# A nanobody against a streptococcal bS18 acetyltransferase

The binder covers a patch of β-strand on the [ribosomal protein bS18]-alanine N-acetyltransferase of Streptococcus, together with the neighbouring loops and the amino terminus. Aromatic side chains occupy the strand, with acidic ones nearby.

Target sequence: MSPLTSQEVYSFLSQVYPSGSPWTEAMIARDLEREDTHFWTVYQGAVLAALCVVQDLAGEQEILQLGVLPAYRGQGLARDLLLSLPGGEPYFLEVRESNQAARRLYESIGFVELGRRPNYYQNPKEDAVLMKGDLHGREDHSGL

Starting nanobody (VHH, 112 residues): EVQLVESGGGLVQAGGSLRLSCVASGIIFSSTPLAWYRQPPGNERDWVATISKTKTYYADSVKGRFTVSRDNAKNTLYLQMNSLEPEDTATYYCWDTGNNIWGQGTLVTVSS

In silico complex, binder last:
């Protein structure tokens, strides 16, 4: 079994972000070695099609990256990847207030808004929406 | 093509133990987390346990009783199930999340 490489992740992030990867290859290599950082993937054949990077901070899991290669978008891969994450511990993330597509995705799988961080993002300045999700829980209130 | 084959299921009395194995065969292009799910009769599949790197994750209902492990050299995932309860009766599946591949399942029946 071949492990995920920093080059593969760097190439992936460079394709996902229009301005190039937000992380250097050296930063990725370091994170791949951390015991508290986990890289969750979806492959389509030999192609890394989706990636979610999660860091476990004292039993709280932070989603640091979630992306889908442009050619594979619109197929539900991000949703499938999020639903594949282990349960038992809550997940947290920040998302730009204006990012309606990501917010709808998170809400559709049970993430709820916890609050907002004023002017958290730059270029342009924008509030972040802080969200929390409990996966594989038995106390769901789907009620619809 | 990658295949997952579960084994080790059977009939066991409450309080007993079983060890399930899941052997991967074929080509796996990435190192991905491996998971156990179970499907109780007449119900949807429920997540049981996941192993990523050396960290393990457990559903509350099995924590303290079940242990997930793997042998990466043999591409084998294990589930050690202790202190089994009738509510643990289900078909158990292993799952390779990165390739979205499921095994065929192994039935565990826990009698009271």
């Amino acid at each position: 079994m071949s492990p995920l490489t920093s080059q593969e992740v760097y190439s992936f992030l460079s394709q996902v972000y229009p301005s190039g990867s937000p992380w250097t290859e050296a930063m990725i290599a370091r994170d791949l070695e951390r015991e508290d950082t986990h890289f969750w993937t979806v492959y389509q054949g030999a192609v890394l099609a989706a990636l979610c990077v999660v860091q476990d901070l004292a039993g709280e899991q932070e989603i640091l990256q979630l992306g889908v290669l442009p050619a594979y978008r619109g197929q539900g891969l991000a949703r499938d990847l999020l639903l594949s994450l282990p349960g038992g511990e809550p997940y947290f993330l920040e998302v730009r207030e204006s990012n309606q597509a990501a917010r709808r995705l998170y809400e559709s799988i049970g993430f709820v808004e916890l609050g907002r961080r004023p002017n958290y993002y730059q270029n342009p300045k924008e509030d972040a929406v802080l969200m929390k999700g409990d996966l594989h829980g038995r106390e769901d209130h789907s009620g619809l | 093509e990658v295949q997952l084959v579960e084994s080790g299921g059977g009939l066991v009395q409450a309080g007993g133990s079983l060890r399930l194995s899941c052997v991967a065969s074929g080509i796996i292009f990435s190192s991905t987390p491996l998971a156990w799910y179970r499907q109780p009769p007449g119900n949807e599949r429920d997540w049981v346990a996941t192993i990523s790197k050396t960290k393990t994750y457990y559903a509350d209902s099995v924590k303290g009783r079940f242990t997930v492990s793997r042998d990466n050299a043999k591409n084998t995932l294990y589930l050690q199930m202790n202190s089994l309860e009738p509510e643990d009766t289900a078909t158990y599946y292993c799952w390779d999340t990165g390739n979205n591949i499921w095994g065929q399942g192994t039935l565990v029946t826990v009698s009271s």

Numbering runs sequentially along each chain and follows no antibody scheme. All structures and outcomes are computed, and none has been confirmed by experiment. Each candidate is built on and compared with the baseline, the best design so far.

## 1. Lysine 53 to isoleucine

Introduced into the starting binder, lysine 53 to isoleucine is a large setback for predicted binding. In CDR2, Lys53 hydrogen-bonds to the backbone of the target's Leu32, Arg34 and Thr37. Isoleucine's side chain cannot donate such bonds, which may be why the candidate cannot be placed reliably on the target. Lysine stays.

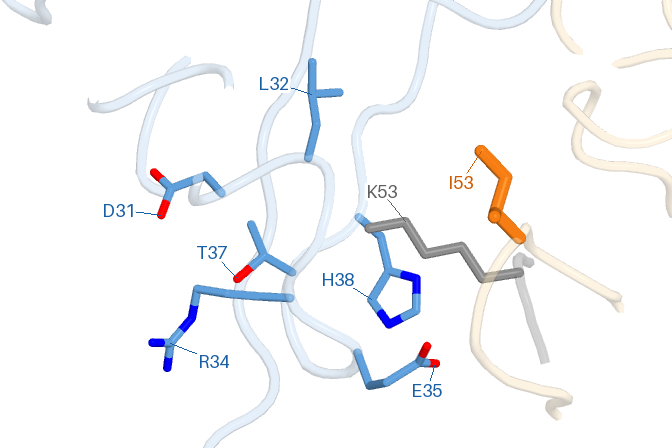
Lysine 53 to isoleucine is laid onto the earlier pose, with the old side chain gray, the new one orange and target residues, including Leu32, Arg34 and Thr37, blue. The close-ups each come from a single predicted structure, whose polar contacts are dashed; the text goes by what most predictions agree on, which may be fewer bonds.

## 2. Substitutions at 31, 54 and 97

Together, serine 31 to valine, threonine 54 to serine and threonine 97 to valine are expected to leave the binder holding the target far less tightly. In the baseline, Ser31 and Thr97 rest against the target's Pro3 and Ser84, respectively, while Thr54 hydrogen-bonds to its Glu35. The candidate yields no dependable complex, so the loss cannot be traced to one substitution. None is kept.

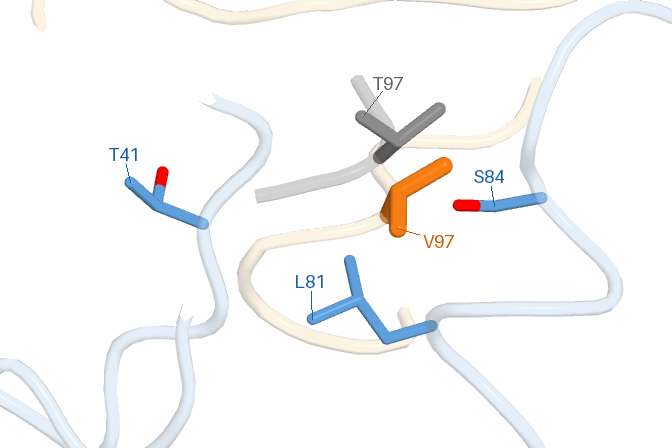
Threonine 97 to valine is shown with the target's Thr41, Leu81 and Ser84.

## 3. Serine 52 to aspartate

Consider serine 52 to aspartate. Relative to the baseline, predicted affinity is lowered. Ser52 hydrogen-bonds to the target's His38 and lies against its Trp40. The candidate's binding mode is uncertain, but shielding a charged carboxylate from water beside these rings is plausibly costly. The baseline stands.

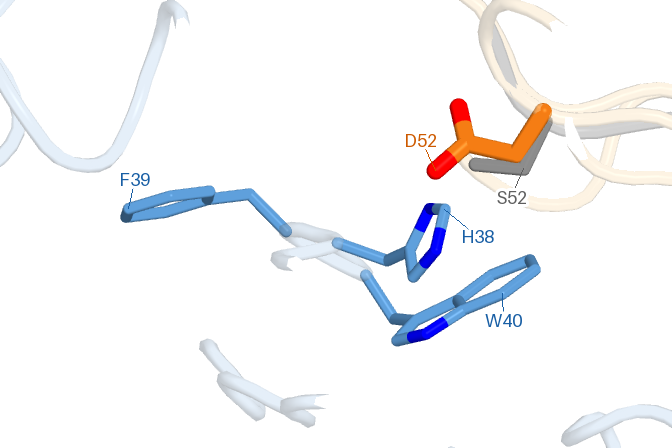
Serine 52 to aspartate appears beside the target's His38, Phe39 and Trp40.

## 4. Lysine 55 to histidine

Swapped into the baseline, the lysine 55 to histidine change severely impairs modelled binding. Lys55 touches the target's His38 and forms salt bridges with its Asp56 and Glu89. Histidine is shorter and mostly uncharged at neutral pH, so it probably cannot serve this acidic pair. No convincing complex emerges, and lysine is retained.

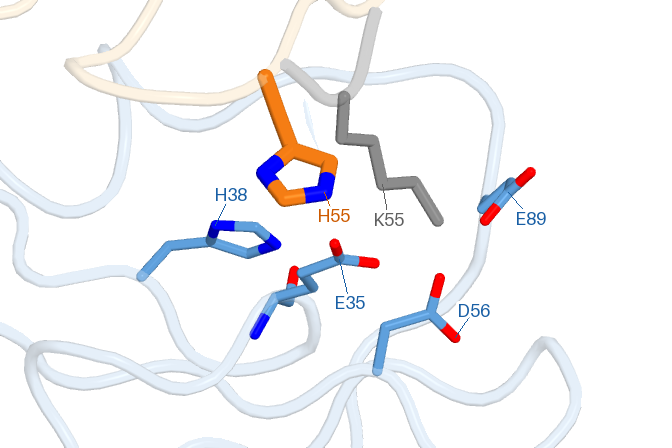
Lysine 55 to histidine is drawn with the target's Glu35, His38, Asp56 and Glu89.

## 5. Substitutions at 31, 57 and 98

The model estimates that serine 31 to glycine, tyrosine 57 to tryptophan and glycine 98 to glutamate together greatly diminish binding. In the baseline, Ser31 touches the target's Pro3, Tyr57 hydrogen-bonds to its His38 and leans on its Trp40 and Pro86, and Gly98 bonds backbone to backbone with its Tyr43. Without a trustworthy structure for the candidate, the contacts cannot say which change matters. All three are dropped.

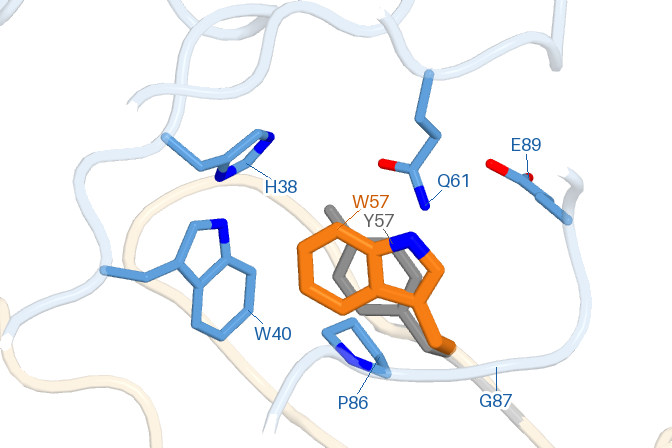
Tyrosine 57 to tryptophan is overlaid on the earlier pose near the target's His38, Trp40 and Pro86.

## 6. Serine 52 to valine

Introduced into this binder, serine 52 to valine is a large improvement for predicted binding. Valine gives up serine's hydrogen bond to the target's His38 and nestles against both that ring and Trp40. A compact nonpolar group seems to suit this aromatic surface better than a hydroxyl does.

Other contacts shift too. In CDR1, Phe29 now meets the target's Ser2 and Pro3, while Ile28 and Ser31 leave its Met1 and Pro3. In CDR2, Lys53 gains contact with the target's Glu35. This candidate becomes the baseline.

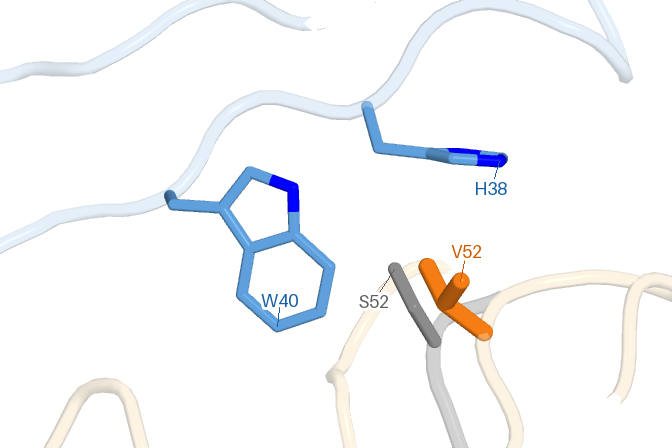
Serine 52 to valine is shown against the target's His38 and Trp40.

## 7. Glycine 98 to asparagine

Glycine 98 to asparagine is predicted to leave the binder gripping the target more tightly. In the Val52 baseline, Gly98 of CDR3 only grazes the target's Thr41 and Tyr43. Asparagine hydrogen-bonds to the target backbone at Phe39 and Thr41 and sits against Trp40 and Thr41. An amide can both donate and accept hydrogen bonds, which likely suits the strand's available backbone groups. Asn98 is carried forward.

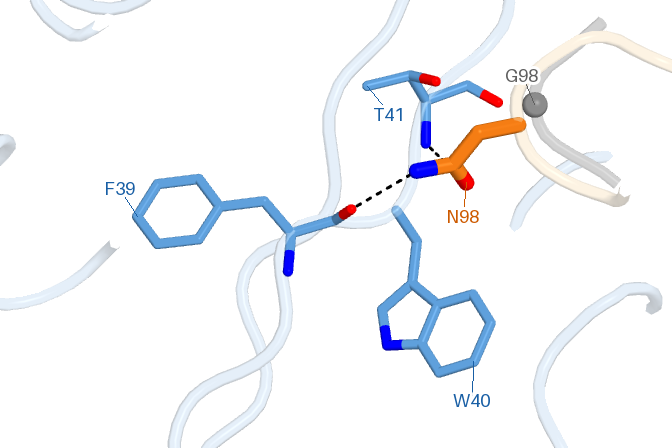
Glycine 98 to asparagine appears alongside the target's Phe39, Trp40 and Thr41.

## 8. Tyrosine 57 to tryptophan

Consider tyrosine 57 to tryptophan on its own. Computed affinity stays about level with the baseline. Tyr57 by now hydrogen-bonds to the target's Asp56 and Gln61 and also touches its Pro86 and Glu89. Tryptophan trades those bonds for one to Glu89 and contacts His38 in place of Asp56. Gains and losses apparently cancel, and the baseline keeps tyrosine.

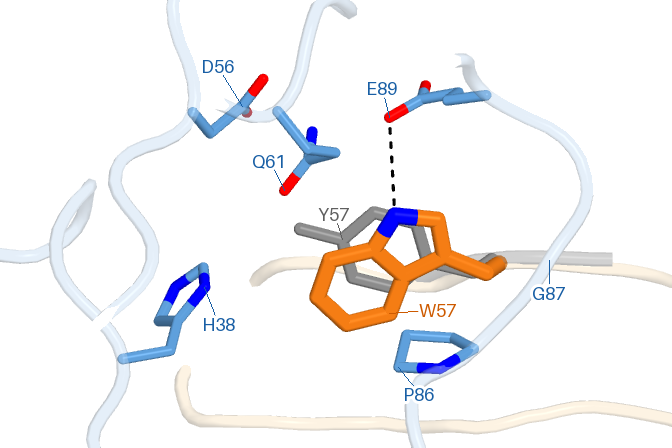
Tyrosine 57 to tryptophan is drawn among the target's His38, Asp56, Gln61, Pro86 and Glu89.

## 9. Valine 52 to glutamine

Swapped into the baseline, the valine 52 to glutamine change sharply impairs predicted binding. Glutamine keeps valine's contacts with the target's His38 and Trp40 and adds a hydrogen bond to His38. However, the binder's Tyr57 loses its bonds to the target's Asp56 and Gln61. The longer, polar side chain may unsettle its surroundings, costing more than its new bond returns. Valine stays.

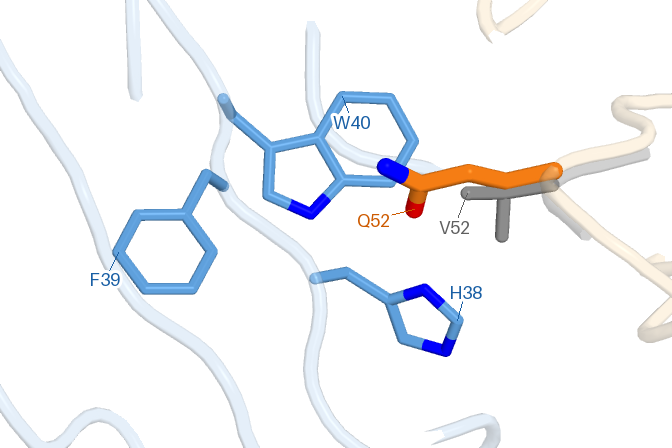
Valine 52 to glutamine is shown with the target's His38, Phe39 and Trp40.

## 10. Asparagine 99 to arginine

The model estimates that asparagine 99 to arginine leaves binding essentially unchanged. Either CDR3 residue lies against the target's Met1, and the added charge finds no evident partner. Elsewhere, the binder's Lys53 picks up a contact with the target's His38, to no clear effect. The substitution is not adopted.

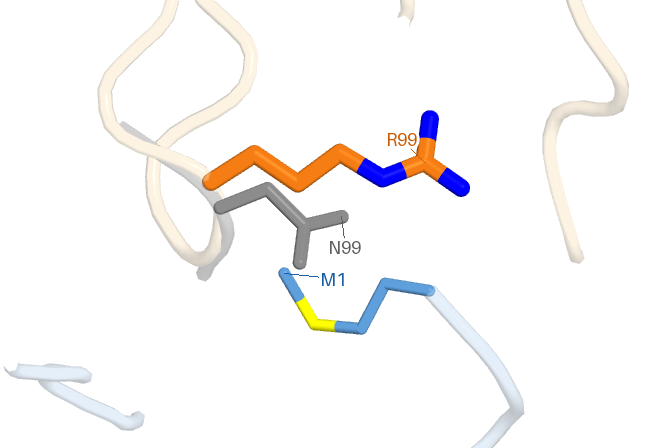
Asparagine 99 to arginine appears next to the target's Met1.

## 11. Substitutions at 57, 95 and 99

Introduced together, tyrosine 57 to tryptophan, tryptophan 95 to threonine and asparagine 99 to arginine are an improvement for predicted binding. Trp57 spreads over the target's His38, Trp40, Gln61, Pro86 and Glu89, again replacing tyrosine's hydrogen bonds with one to Glu89. Trp95 touches the target's Ser84, whereas Thr95 has no lasting partner. Arg99 leaves the target's Met1 to bond with its Ser2 backbone and lie against its Tyr43. The binder's Thr50, Lys53 and Lys55 also gain contacts with the target's Trp40, Arg34 and Asp56, respectively.

The substitutions at 57 and 99 are each neutral alone. Removing the bulky Trp95 may let them settle differently, but Thr95 is untested by itself, so the credit belongs to the combination. All three enter the baseline.

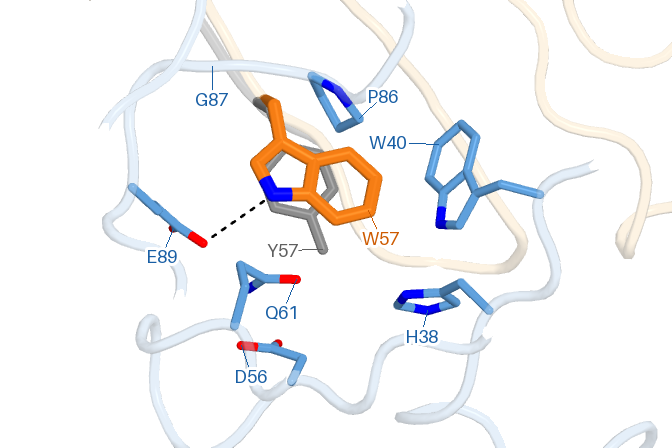
Tyrosine 57 to tryptophan is shown amid the target's His38, Trp40, Gln61, Pro86 and Glu89.

## 12. Asparagine 98 to serine

Asparagine 98 to serine is expected to leave the binder attached about as tightly. Serine preserves hydrogen bonds to the backbone and side chain of the target's Thr41. It loses the target's Phe39 and Trp40 but gains a main-chain bond with its Tyr43, while the binder's Lys55 fits less closely against the target's Asp56. A small polar residue that engages Thr41 appears sufficient. Asn98 remains.

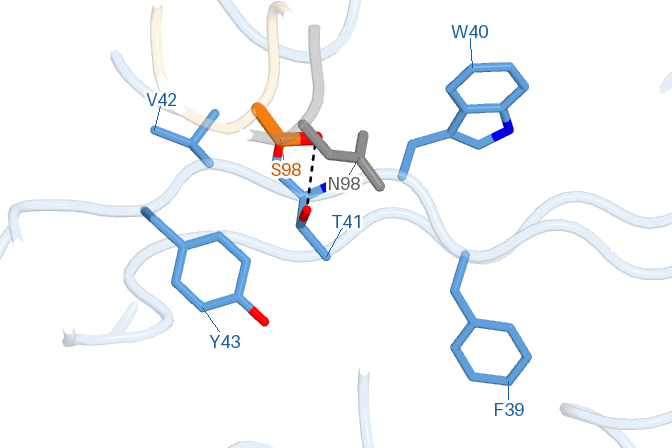
Asparagine 98 to serine is drawn along the target strand from Phe39 to Tyr43.

## 13. Substitutions at 50, 53 and 97

Consider threonine 50 to leucine, lysine 53 to proline and threonine 97 to isoleucine. Relative to the baseline, predicted affinity is greatly lowered. Thr50 normally rests on the target's Trp40 and Pro86, and Thr97 just brushes its Trp40 and Thr41. Proline removes the amine that bonds Lys53 to the target backbone and could distort CDR2, although the two enlarged side chains might also crowd the interface. The candidate's placement is too uncertain to separate these causes, and the baseline stands.

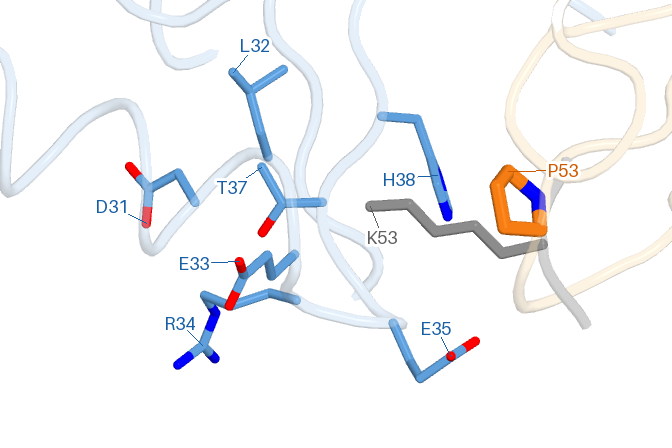
Lysine 53 to proline is superimposed on the earlier pose by the target's Leu32, Arg34, Glu35 and Thr37.

## 14. Substitutions at 53, 57 and 99

Swapped into the baseline, lysine 53 to tryptophan, tryptophan 57 to tyrosine and arginine 99 to asparagine badly impair computed binding, leaving no reliable complex. Losing the bonds from Lys53 to the target's Leu32, Arg34 and Thr37 would fit the other results at that position. Yet the two reversions also put at risk the hydrogen bonds to the target's Glu89 and Ser2, so the cause is not isolated. None is kept.

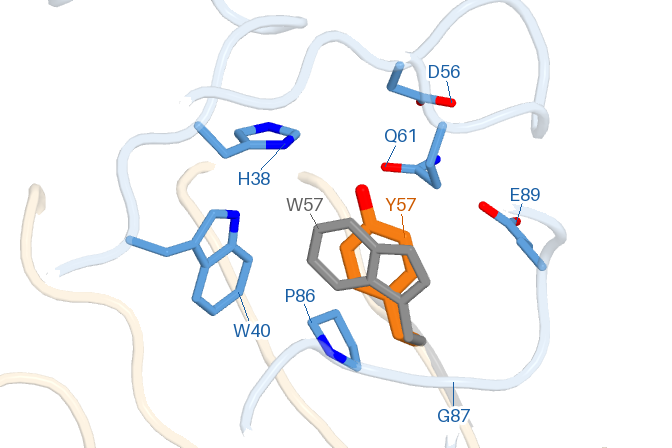
Tryptophan 57 to tyrosine is laid onto the earlier pose near the target's His38, Trp40, Gln61 and Glu89.

## 15. Substitutions at 33, 57 and 99

The model estimates that proline 33 to isoleucine, tryptophan 57 to histidine and arginine 99 to leucine greatly diminish binding. Pro33 and Trp57 both contact the target's Trp40, and Arg99 bonds to its Ser2 backbone. A less rigid CDR1, a smaller ring at 57 and a missing donor at 99 could each contribute, but no credible structure shows which does. The baseline is unchanged.

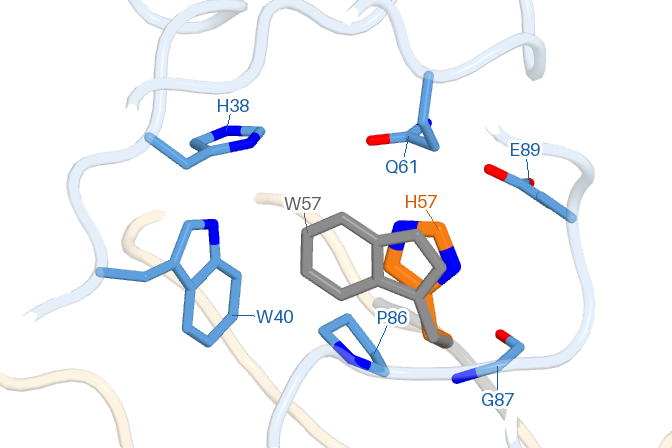
Tryptophan 57 to histidine is overlaid on the earlier pose beside the target's His38, Trp40, Pro86 and Glu89.

## The resulting design

The best design is candidate 11, predicted to bind far better than the start and modelled with a confident interface. It carries Val52, Trp57, Thr95, Asn98 and Arg99.

Final sequence: EVQLVESGGGLVQAGGSLRLSCVASGIIFSSTPLAWYRQPPGNERDWVATIVKTKTWYADSVKGRFTVSRDNAKNTLYLQMNSLEPEDTATYYCTDTNRNIWGQGTLVTVSS

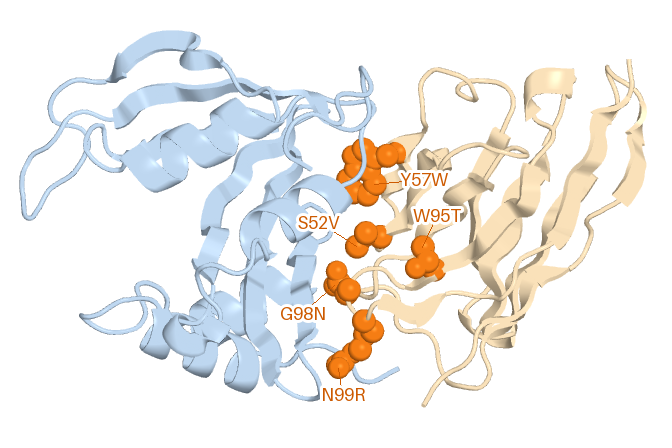
The whole final complex shows the target in pale blue and the binder in pale orange, with side chains that differ from the start as orange spheres.

## What this target wants from a binder

The predictions favor an interface centred on CDR2. Binder position 52 does best with compact, nonpolar valine against the target's His38 and Trp40. Lysine is favored at 53, donating hydrogen bonds to the target backbone, and at 55, pairing with the target's Asp56 and Glu89. The binder's Pro33, Trp47 and Thr50 add cover around the target's Trp40 and Pro86, though none is tested alone.

In CDR3, the predictions favor asparagine or serine at 98, bonded to the target's Thr41. Tyrosine or tryptophan serves at CDR2 position 57, and Trp57 and Arg99 show a gain only in combination with Thr95. The changes to avoid are charged or long polar side chains at 52 and the loss of either lysine at 53 or 55.